# Substitutions in a minibinder against GreA

The target was the bacterial transcription elongation factor GreA.

Target sequence: MAEEKKYLTKEGLEKLKNELQDLKNKRREISGRIEEALKLGDLSENAEYHEAKDEQGLNEARIRELEEILSNAVVIHSELGKKKYVCVEVGCTIEVKIDGSSKKYTIVGPSEANPAQGLISNESPIGQAFLGKKIGEAVDVEAPAGKIKYKILSIE

Starting minibinder sequence: SHMTKEERLKKRIRELIEETYERLKKFPDDEFVRGMGAIRAIMEAKQRGELTLEEVIEALEELLKEVQ

The predicted pose of the binder on its target:
């Protein structure tokens, strides 16, 4: 049976493990608030009970998501910033030209994505458009505002 | 004590919830979550009128036996 792989750097893996531990600690704090509310008796009119239950639901959902990601994790090495790639792959840092200026993006797994820091998902439209491309290639990316043209200047 | 029967039953329920919770705190996460869920299910059934106070106590006492 083919499994759904989640590609992570070593740093990304540790970040998610730390978040999971924090959520598990929060699980017990939330449960204490629920226990206090349960002793009060009238749960339908207890705003603190309903608030804690809502927070628990969100917390448990995130825990499940992280456990699934970590169970299917494949660690990729963001090796050697100076290593030269033949084409864009997950783990690469690329420099691209757009509208007369340049930007650097690092292609990462969805769980590590942070566009504000230049970490783009390999599953995003922009990440998918760059995968497999070589230095000098022009790449068109469809965005909500229309097509954006990039040119690959380097691959590290 | 000059408490009504209803007040005595409610006090017992609070004591059972508290004791069960204190034992559950010592358990691994999975067992803790399931035990808290069981307490919650019993109390929500009471809220819906599906259990009498005596039945709530019986359910909580059975749960407490299981969370040694």
């Amino acid at each position: 049976m083919a499994e759904e792989k989640k590609y992570l750097t070593k740093e990304g893996l540790e970040k998610l493990k730390n978040e999971l531990q924090d959520l598990k600690n929060k699980r017990r704090e939330i449960s204490g608030r629920i226990e206090e509310a349960l002793k009060l008796g009238d749960l339908s009119e207890n705003a603190e009970y309903h608030e804690a239950k809502d927070e628990q639901g969100l917390n448990e959902a995130r825990i499940r998501e992280l456990e699934e990601i970590l169970s299917n994790a494949v660690v990729i090495h963001s090796e050697l910033g100076k290593k030269k790639y033949v084409c864009v792959e997950v783990g690469c840092t690329i420099e691209v030209k757009i509208d007369g200026s340049s930007k650097k993006y690092t292609i990462v797994g969805p769980s590590e994505a942070n566009p504000a820091q230049g970490l783009i998902s390999n599953e995003s439209p922009i990440g998918q458009a760059f995968l497999g491309k070589k230095i000098g290639e022009a790449v068109d990316v469809e965005a909500p505002a229309g097509k954006i043209k990039y040119k690959i200047l380097s691959i590290e | 004590s000059h408490m009504t029967k209803e007040e005595r039953l409610k006090k017992r329920i609070r004591e059972l919830i508290e004791e069960t919770y204190e034992r559950l705190k010592k358990f691994p996460d999975d067992e803790f979550v399931r035990g808290m869920g069981a307490i919650r299910a019993i109390m929500e059934a009471k809220q819906r009128g599906e259990l009498t106070l005596e039945e709530v106590i019986e359910a909580l006492e059975e749960l407490l036996k299981e969370v040694q």

All structures and effects on binding described here were predicted by computation, and none was measured experimentally.

## p.Glu44Val

In the starting design, Glu44 on binder helix 2 formed a hydrogen bond with target Tyr49 and a salt bridge with target Lys53. Valine here was predicted to destabilize the complex severely, and the starting design remained the running best. No reliable binding pose emerged, plausibly because valine's nonpolar side chain could make neither interaction.

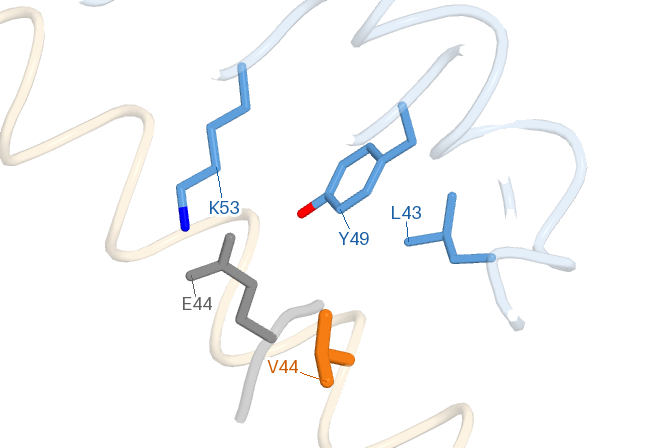
Binder p.Glu44Val near target Leu43, Tyr49 and Lys53, with the old side chain gray, the new one orange and target residues blue. Dashes in these pictures mark polar contacts in a single prediction; the description keeps to bonds found in a majority of the models.

## p.Val33Ala + p.Arg40Gly

On binder helix 2, Val33 rested against target Arg27, while Arg40 lay against target Tyr49 and hydrogen-bonded to target Gln56. The pair of substitutions was expected to reduce affinity greatly and was dropped. The mutant could not be placed with confidence. Smaller side chains may have sacrificed packing, and glycine may have loosened the helix, but the effects were not separated.

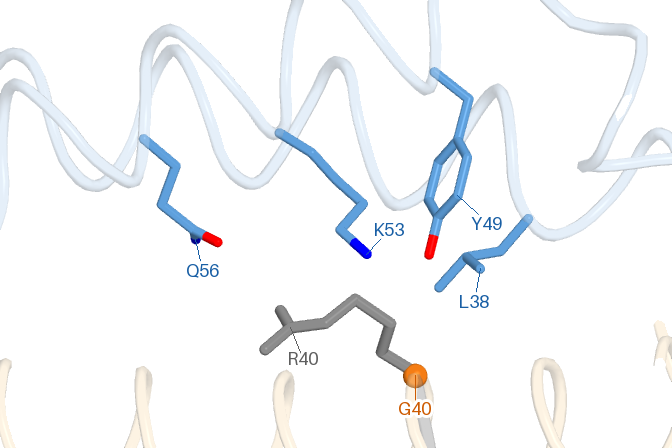
Binder p.Arg40Gly, laid onto the earlier pose, with target Leu38, Tyr49, Lys53 and Gln56.

## p.Arg14Glu + p.Tyr21Ala

Both positions lay on binder helix 1, where Arg14 touched target Lys39 and Tyr21 covered target Ser31, Gly32 and Glu35. This mutant was predicted to be harmful and was not kept. Its bound position was uncertain. Either the charge reversal or the loss of a ring lying across the target helix could have contributed.

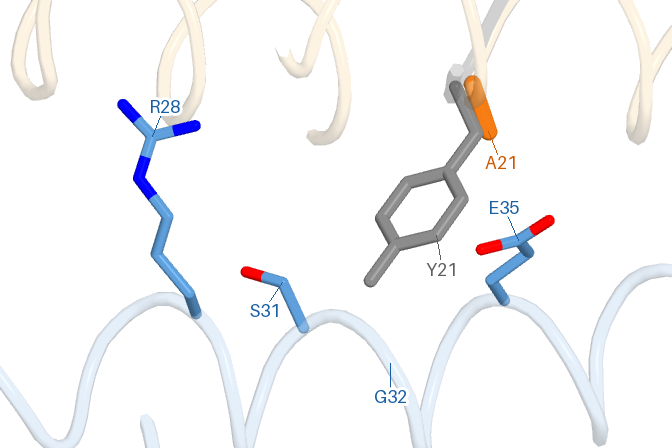
Binder p.Tyr21Ala with target Arg28, Ser31, Gly32 and Glu35.

## p.Arg14Glu

Binder Arg14, the neighbor of target Lys39, was next changed alone. The substitution was predicted to be very harmful, a larger setback than it had been alongside p.Tyr21Ala, and was discarded. No dependable pose was available to explain this, and simple charge pairing would have favored glutamate beside lysine.

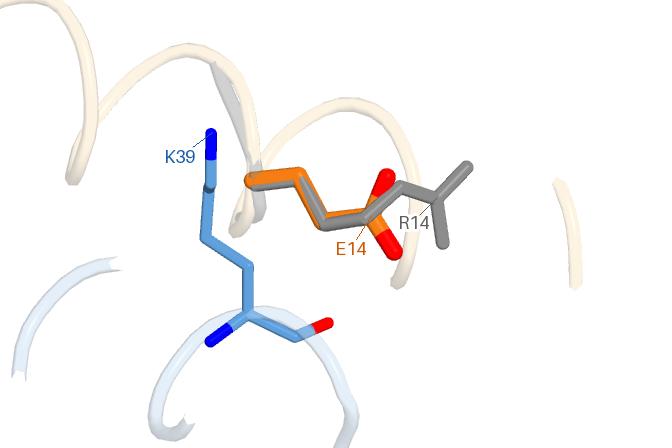
Binder p.Arg14Glu, overlaid on the earlier pose, with target Lys39.

## p.Met36Thr

Met36 on binder helix 2 lay against target Ser31 and Glu35. Threonine was expected to reduce affinity, so methionine stayed. The mutant's interface was unresolved. Short and branched near the backbone, threonine may have lacked methionine's reach or suited the helix less well.

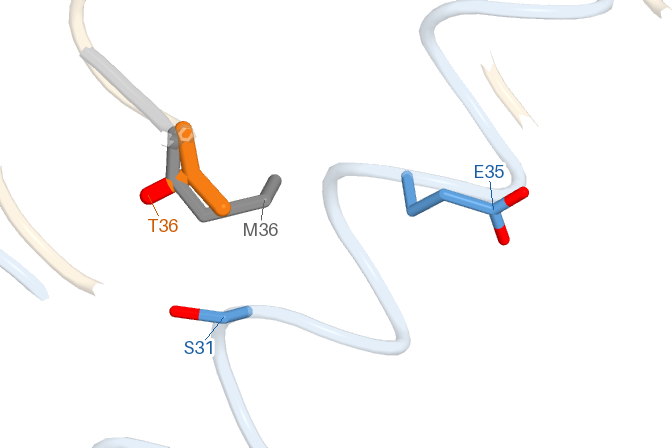
Binder p.Met36Thr, laid onto the earlier pose, with target Ser31 and Glu35.

## p.Glu18Asn + p.Phe27Tyr

Glu18 on binder helix 1 only grazed target Glu35 and Lys39, while the binder's loop residue Phe27 hydrogen-bonded through its backbone to target Arg28. Together, the substitutions were predicted to destabilize the complex strongly, and neither was retained. No trustworthy pose resulted, and the original contacts did not reveal which change was responsible.

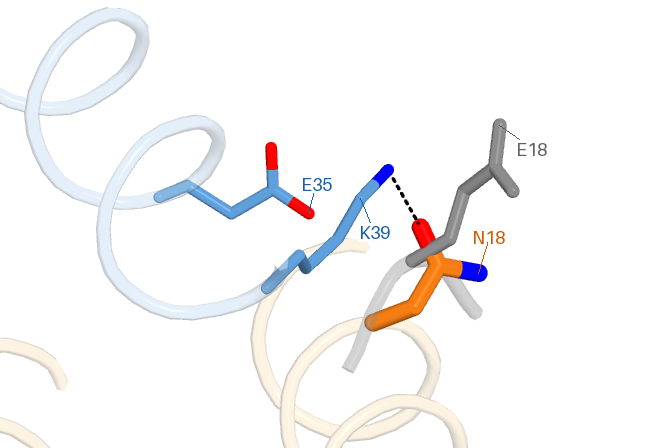
Binder p.Glu18Asn with target Glu35 and Lys39.

## p.Val33Asp

Binder Val33 made a nonpolar contact from helix 2 to target Arg27. Aspartate was expected to reduce affinity sharply and was rejected. The mutant had no well-defined placement. Although aspartate can pair with arginine, this site may have needed packing against the arginine's carbon chain instead.

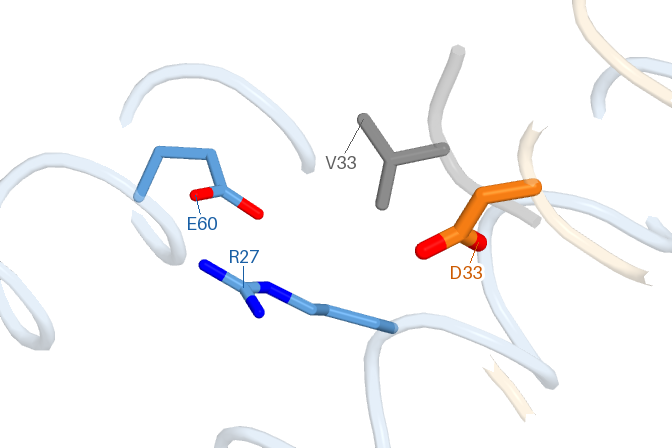
Binder p.Val33Asp with target Arg27 and Glu60.

## p.Ile17Leu + p.Phe32Arg

Ile17 on binder helix 1 touched target Leu38 and Lys39, and Phe32 on binder helix 2 touched target Arg28 and Ser31. Predicted to be very harmful, this mutant left the running best unchanged. Its contacts could not be assigned. The new arginine may have been repelled by target Arg28, although leucine's different shape could also have mattered.

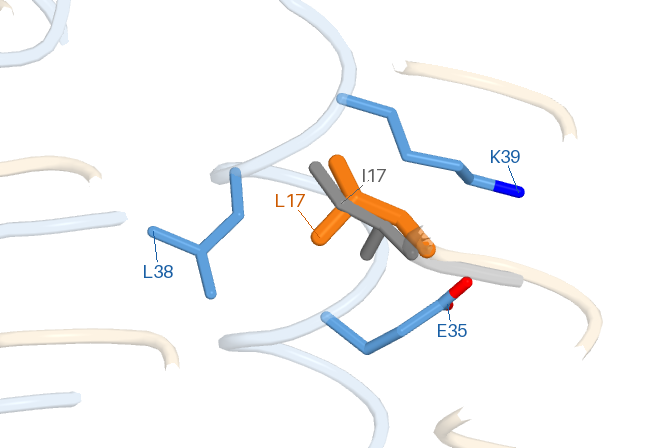
Binder p.Ile17Leu, overlaid on the earlier pose, with target Glu35, Leu38 and Lys39.

## p.Lys25Tyr

Near the end of binder helix 1, Lys25 made a backbone hydrogen bond to target Arg28. Tyrosine was predicted to destabilize the complex markedly and was not kept. No credible pose was obtained. The backbone bond alone did not explain the loss, though a bulky ring might have disturbed the adjoining loop.

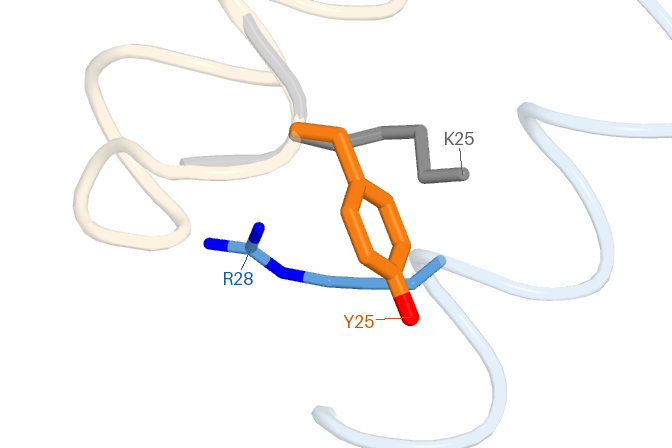
Binder p.Lys25Tyr, laid onto the earlier pose, with target Arg28.

## p.Glu18Ser

Binder Glu18, in only marginal contact with target Glu35 and Lys39, was replaced on its own. Serine was expected to enhance affinity, and this mutant became the running best. Ser18 hydrogen-bonded to both target residues, while binder Met36 lost its contact with target Glu35. The small hydroxyl side chain probably fitted better, and it removed a negative charge near the target's glutamate.

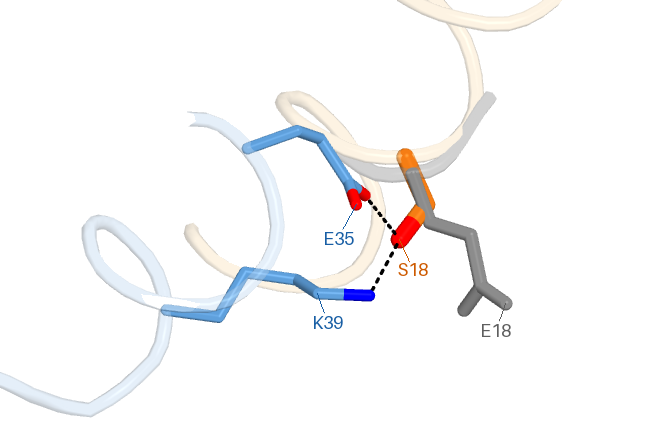
Binder p.Glu18Ser with target Glu35 and Lys39.

## p.Glu44Ala

With Ser18 carried forward, binder Glu44 still bonded to target Tyr49 and Lys53. Trimming it to alanine was predicted to be very harmful, so glutamate was retained. The binding mode became uncertain. Because alanine suits helices well, this result and the earlier valine both pointed to loss of the carboxylate's interactions.

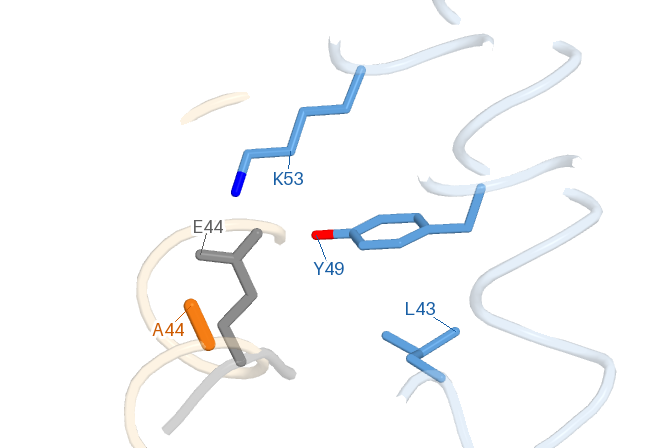
Binder p.Glu44Ala with target Leu43, Tyr49 and Lys53.

## p.Lys25Asn + p.Lys46Phe

Binder Lys25 held target Arg28 through a backbone hydrogen bond, whereas Lys46 on binder helix 2 had no lasting target contact. The combination was expected to reduce affinity and was set aside. Asn25 preserved the backbone bond and Phe46 likewise found no steady partner, so the contacts left the decline unexplained.

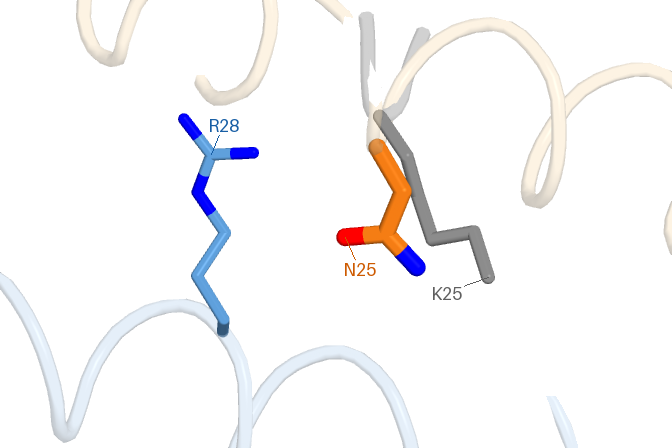
Binder p.Lys25Asn with target Arg28.

## p.Arg40Asp

Binder Arg40 leaned on target Tyr49 and hydrogen-bonded to target Gln56. Reversing its charge was predicted to be harmless but brought no clear gain, so the running best stood. Asp40 formed a salt bridge with target Lys53, while binder Glu44 lost its own bridge to that lysine and binder Ile17 lost contact with target Leu38. The gains and losses apparently canceled.

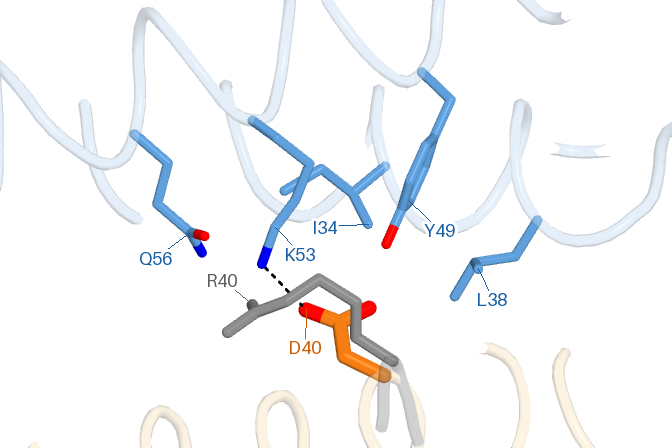
Binder p.Arg40Asp with target Ile34, Leu38, Tyr49, Lys53 and Gln56.

## p.Val33Asp in the Ser18 background

Binder Val33, still against target Arg27, was again changed to aspartate. The substitution was predicted to destabilize the complex and was dropped. Asp33 made no persistent target contact, binder Met36 shifted from target Ser31 to Glu35, and binder Glu44 lost its salt bridge to target Lys53. Nonpolar packing seemed to have been surrendered without a charge pair in return.

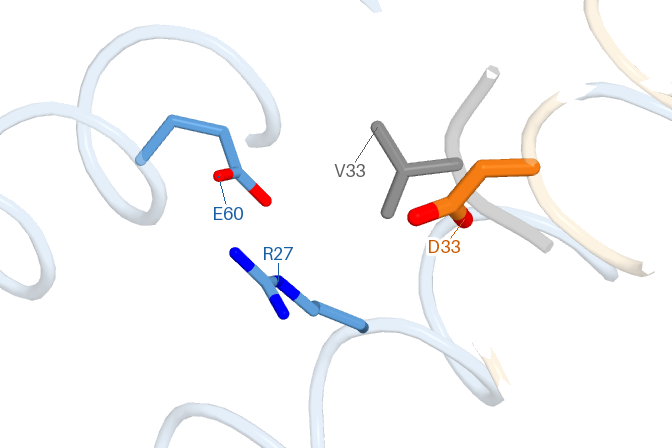
Binder p.Val33Asp with target Arg27 and Glu60.

## p.Arg14Glu in the Ser18 background

Binder Arg14 continued to lie against target Lys39 in the running best. Once more, glutamate was expected to reduce affinity greatly, and arginine stayed. Glu14 touched the same lysine but formed no salt bridge. The contacts did not account for so large a penalty, which may have involved longer-range electrostatics or interactions within the binder.

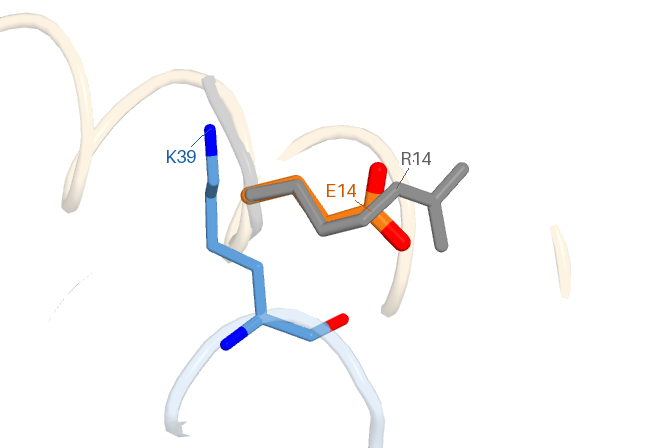
Binder p.Arg14Glu with target Lys39.

## p.Ser18Tyr + p.Tyr21Leu

On binder helix 1, Ser18 hydrogen-bonded to target Glu35 and Lys39, and Tyr21 covered target Gly32 and Glu35. This mutant was predicted to destabilize the complex severely and was abandoned. It could not be positioned reliably. Crowding at position 18, loss of the flat ring at 21, or both could have been responsible.

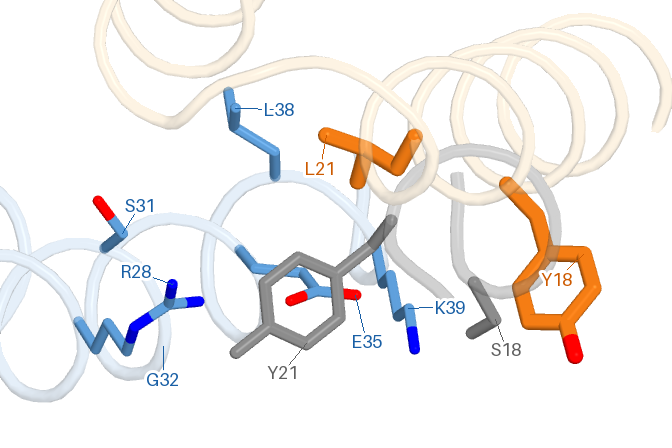
Binder p.Ser18Tyr + p.Tyr21Leu with target Arg28, Ser31, Gly32, Glu35, Leu38 and Lys39.

## p.Phe32His

The ring of Phe32 on binder helix 2 rested on target Arg28 and Ser31. Histidine was predicted to be harmful and was not adopted. His32 touched and hydrogen-bonded to target Ser31 but no longer lay against Arg28, while binder Ile39 gained contact with target Leu38. These additions probably failed to replace the packing of the larger, less polar ring.

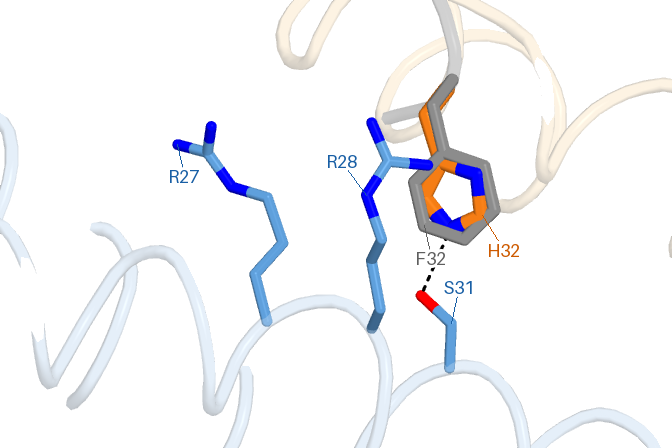
Binder p.Phe32His with target Arg27, Arg28 and Ser31.

## p.Arg40Met + p.Gln47Asn

Binder Arg40 contacted target Tyr49 and Gln56. Farther along helix 2, binder Gln47 met a target loop, hydrogen-bonding to Asp42 and the backbone of Leu43, against which it also rested. The pair of substitutions was predicted to stabilize the complex substantially, and the mutant became the running best.

Met40 nestled among target Ile34, Tyr49, Lys53 and Gln56, and binder Met36 also reached Ile34. Asn47 kept both interactions with target Leu43 and exchanged the bond to Asp42 for one to Ser44. Flexible, uncharged methionine may have filled a partly hydrophobic patch, and the shorter amide may have suited the loop, but neither substitution was tested alone.

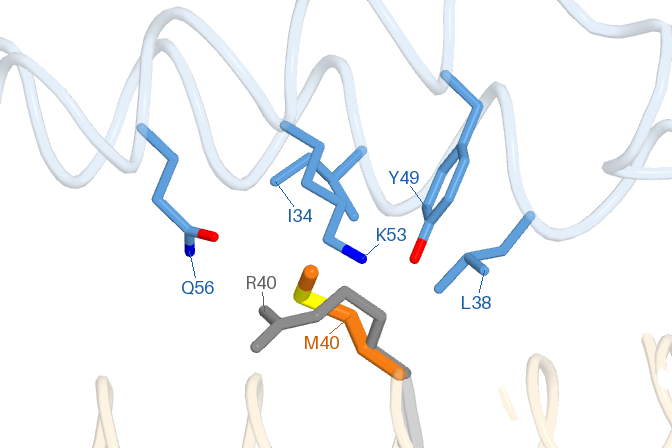
Binder p.Arg40Met with target Ile34, Leu38, Tyr49, Lys53 and Gln56.

## p.Phe27Leu

In the binder loop, Phe27 used its backbone to hydrogen-bond to target Arg28. Leucine was predicted to be helpful and joined the running best. The backbone bond persisted, and binder Asp29 lost its packing against target Arg27 while keeping their salt bridge. The contacts did not explain the gain, though leucine might have fitted the loop better.

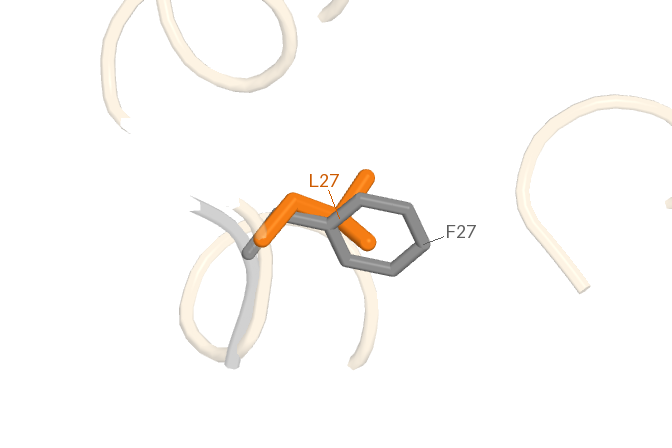
Binder p.Phe27Leu, with no target residue near enough to be drawn.

## The final design and what the predictions favored

The overall best design carried p.Glu18Ser + p.Phe27Leu + p.Arg40Met + p.Gln47Asn. Together, these substitutions were expected to enhance affinity greatly over the start, and the interface was modelled with confidence.

Final minibinder sequence: SHMTKEERLKKRIRELISETYERLKKLPDDEFVRGMGAIMAIMEAKNRGELTLEEVIEALEELLKEVQ

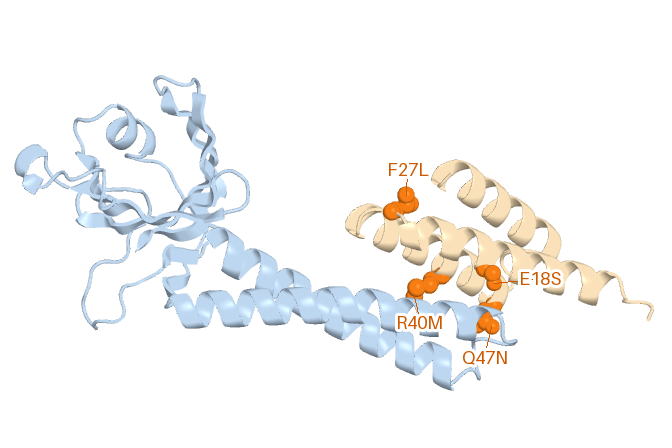
The whole final complex, with the target pale blue, the binder pale orange and side chains that differ from the start as orange spheres.

On binder helix 1, the predictions favored Arg14 and Ile17 against target Lys39, a small hydroxyl side chain at 18 bonding to target Glu35 and Lys39, and Tyr21 across target Ser31, Gly32 and Glu35. Binder positions 17 and 21 were changed only in double mutants, so their requirements were less certain. Binder Lys25 and Leu27 held target Arg28 through the backbone, yet their side chains still mattered.

On binder helix 2, the favored surface was largely nonpolar, with Phe32 and Val33 near target Arg27, Met36 and Met40 around target Ile34, and Met43 on target Leu38. Polar binder residues flanked this stretch: Asp29 paired with target Arg27 and Arg28, Glu44 with target Tyr49 and Lys53, and Asn47 with target Leu43 and Ser44. Binder Asp29 and Met43 were never varied, and Met40 and Asn47 were supported only as a pair.

The predictions argued against giving the binder glutamate at 14, tyrosine at 25, histidine at 32, aspartate at 33 or threonine at 36, and against removing the carboxylate at 44. A nearby positive charge on the target was not reason enough to add an acidic side chain. They favored keeping the existing salt bridges around a well-packed nonpolar center.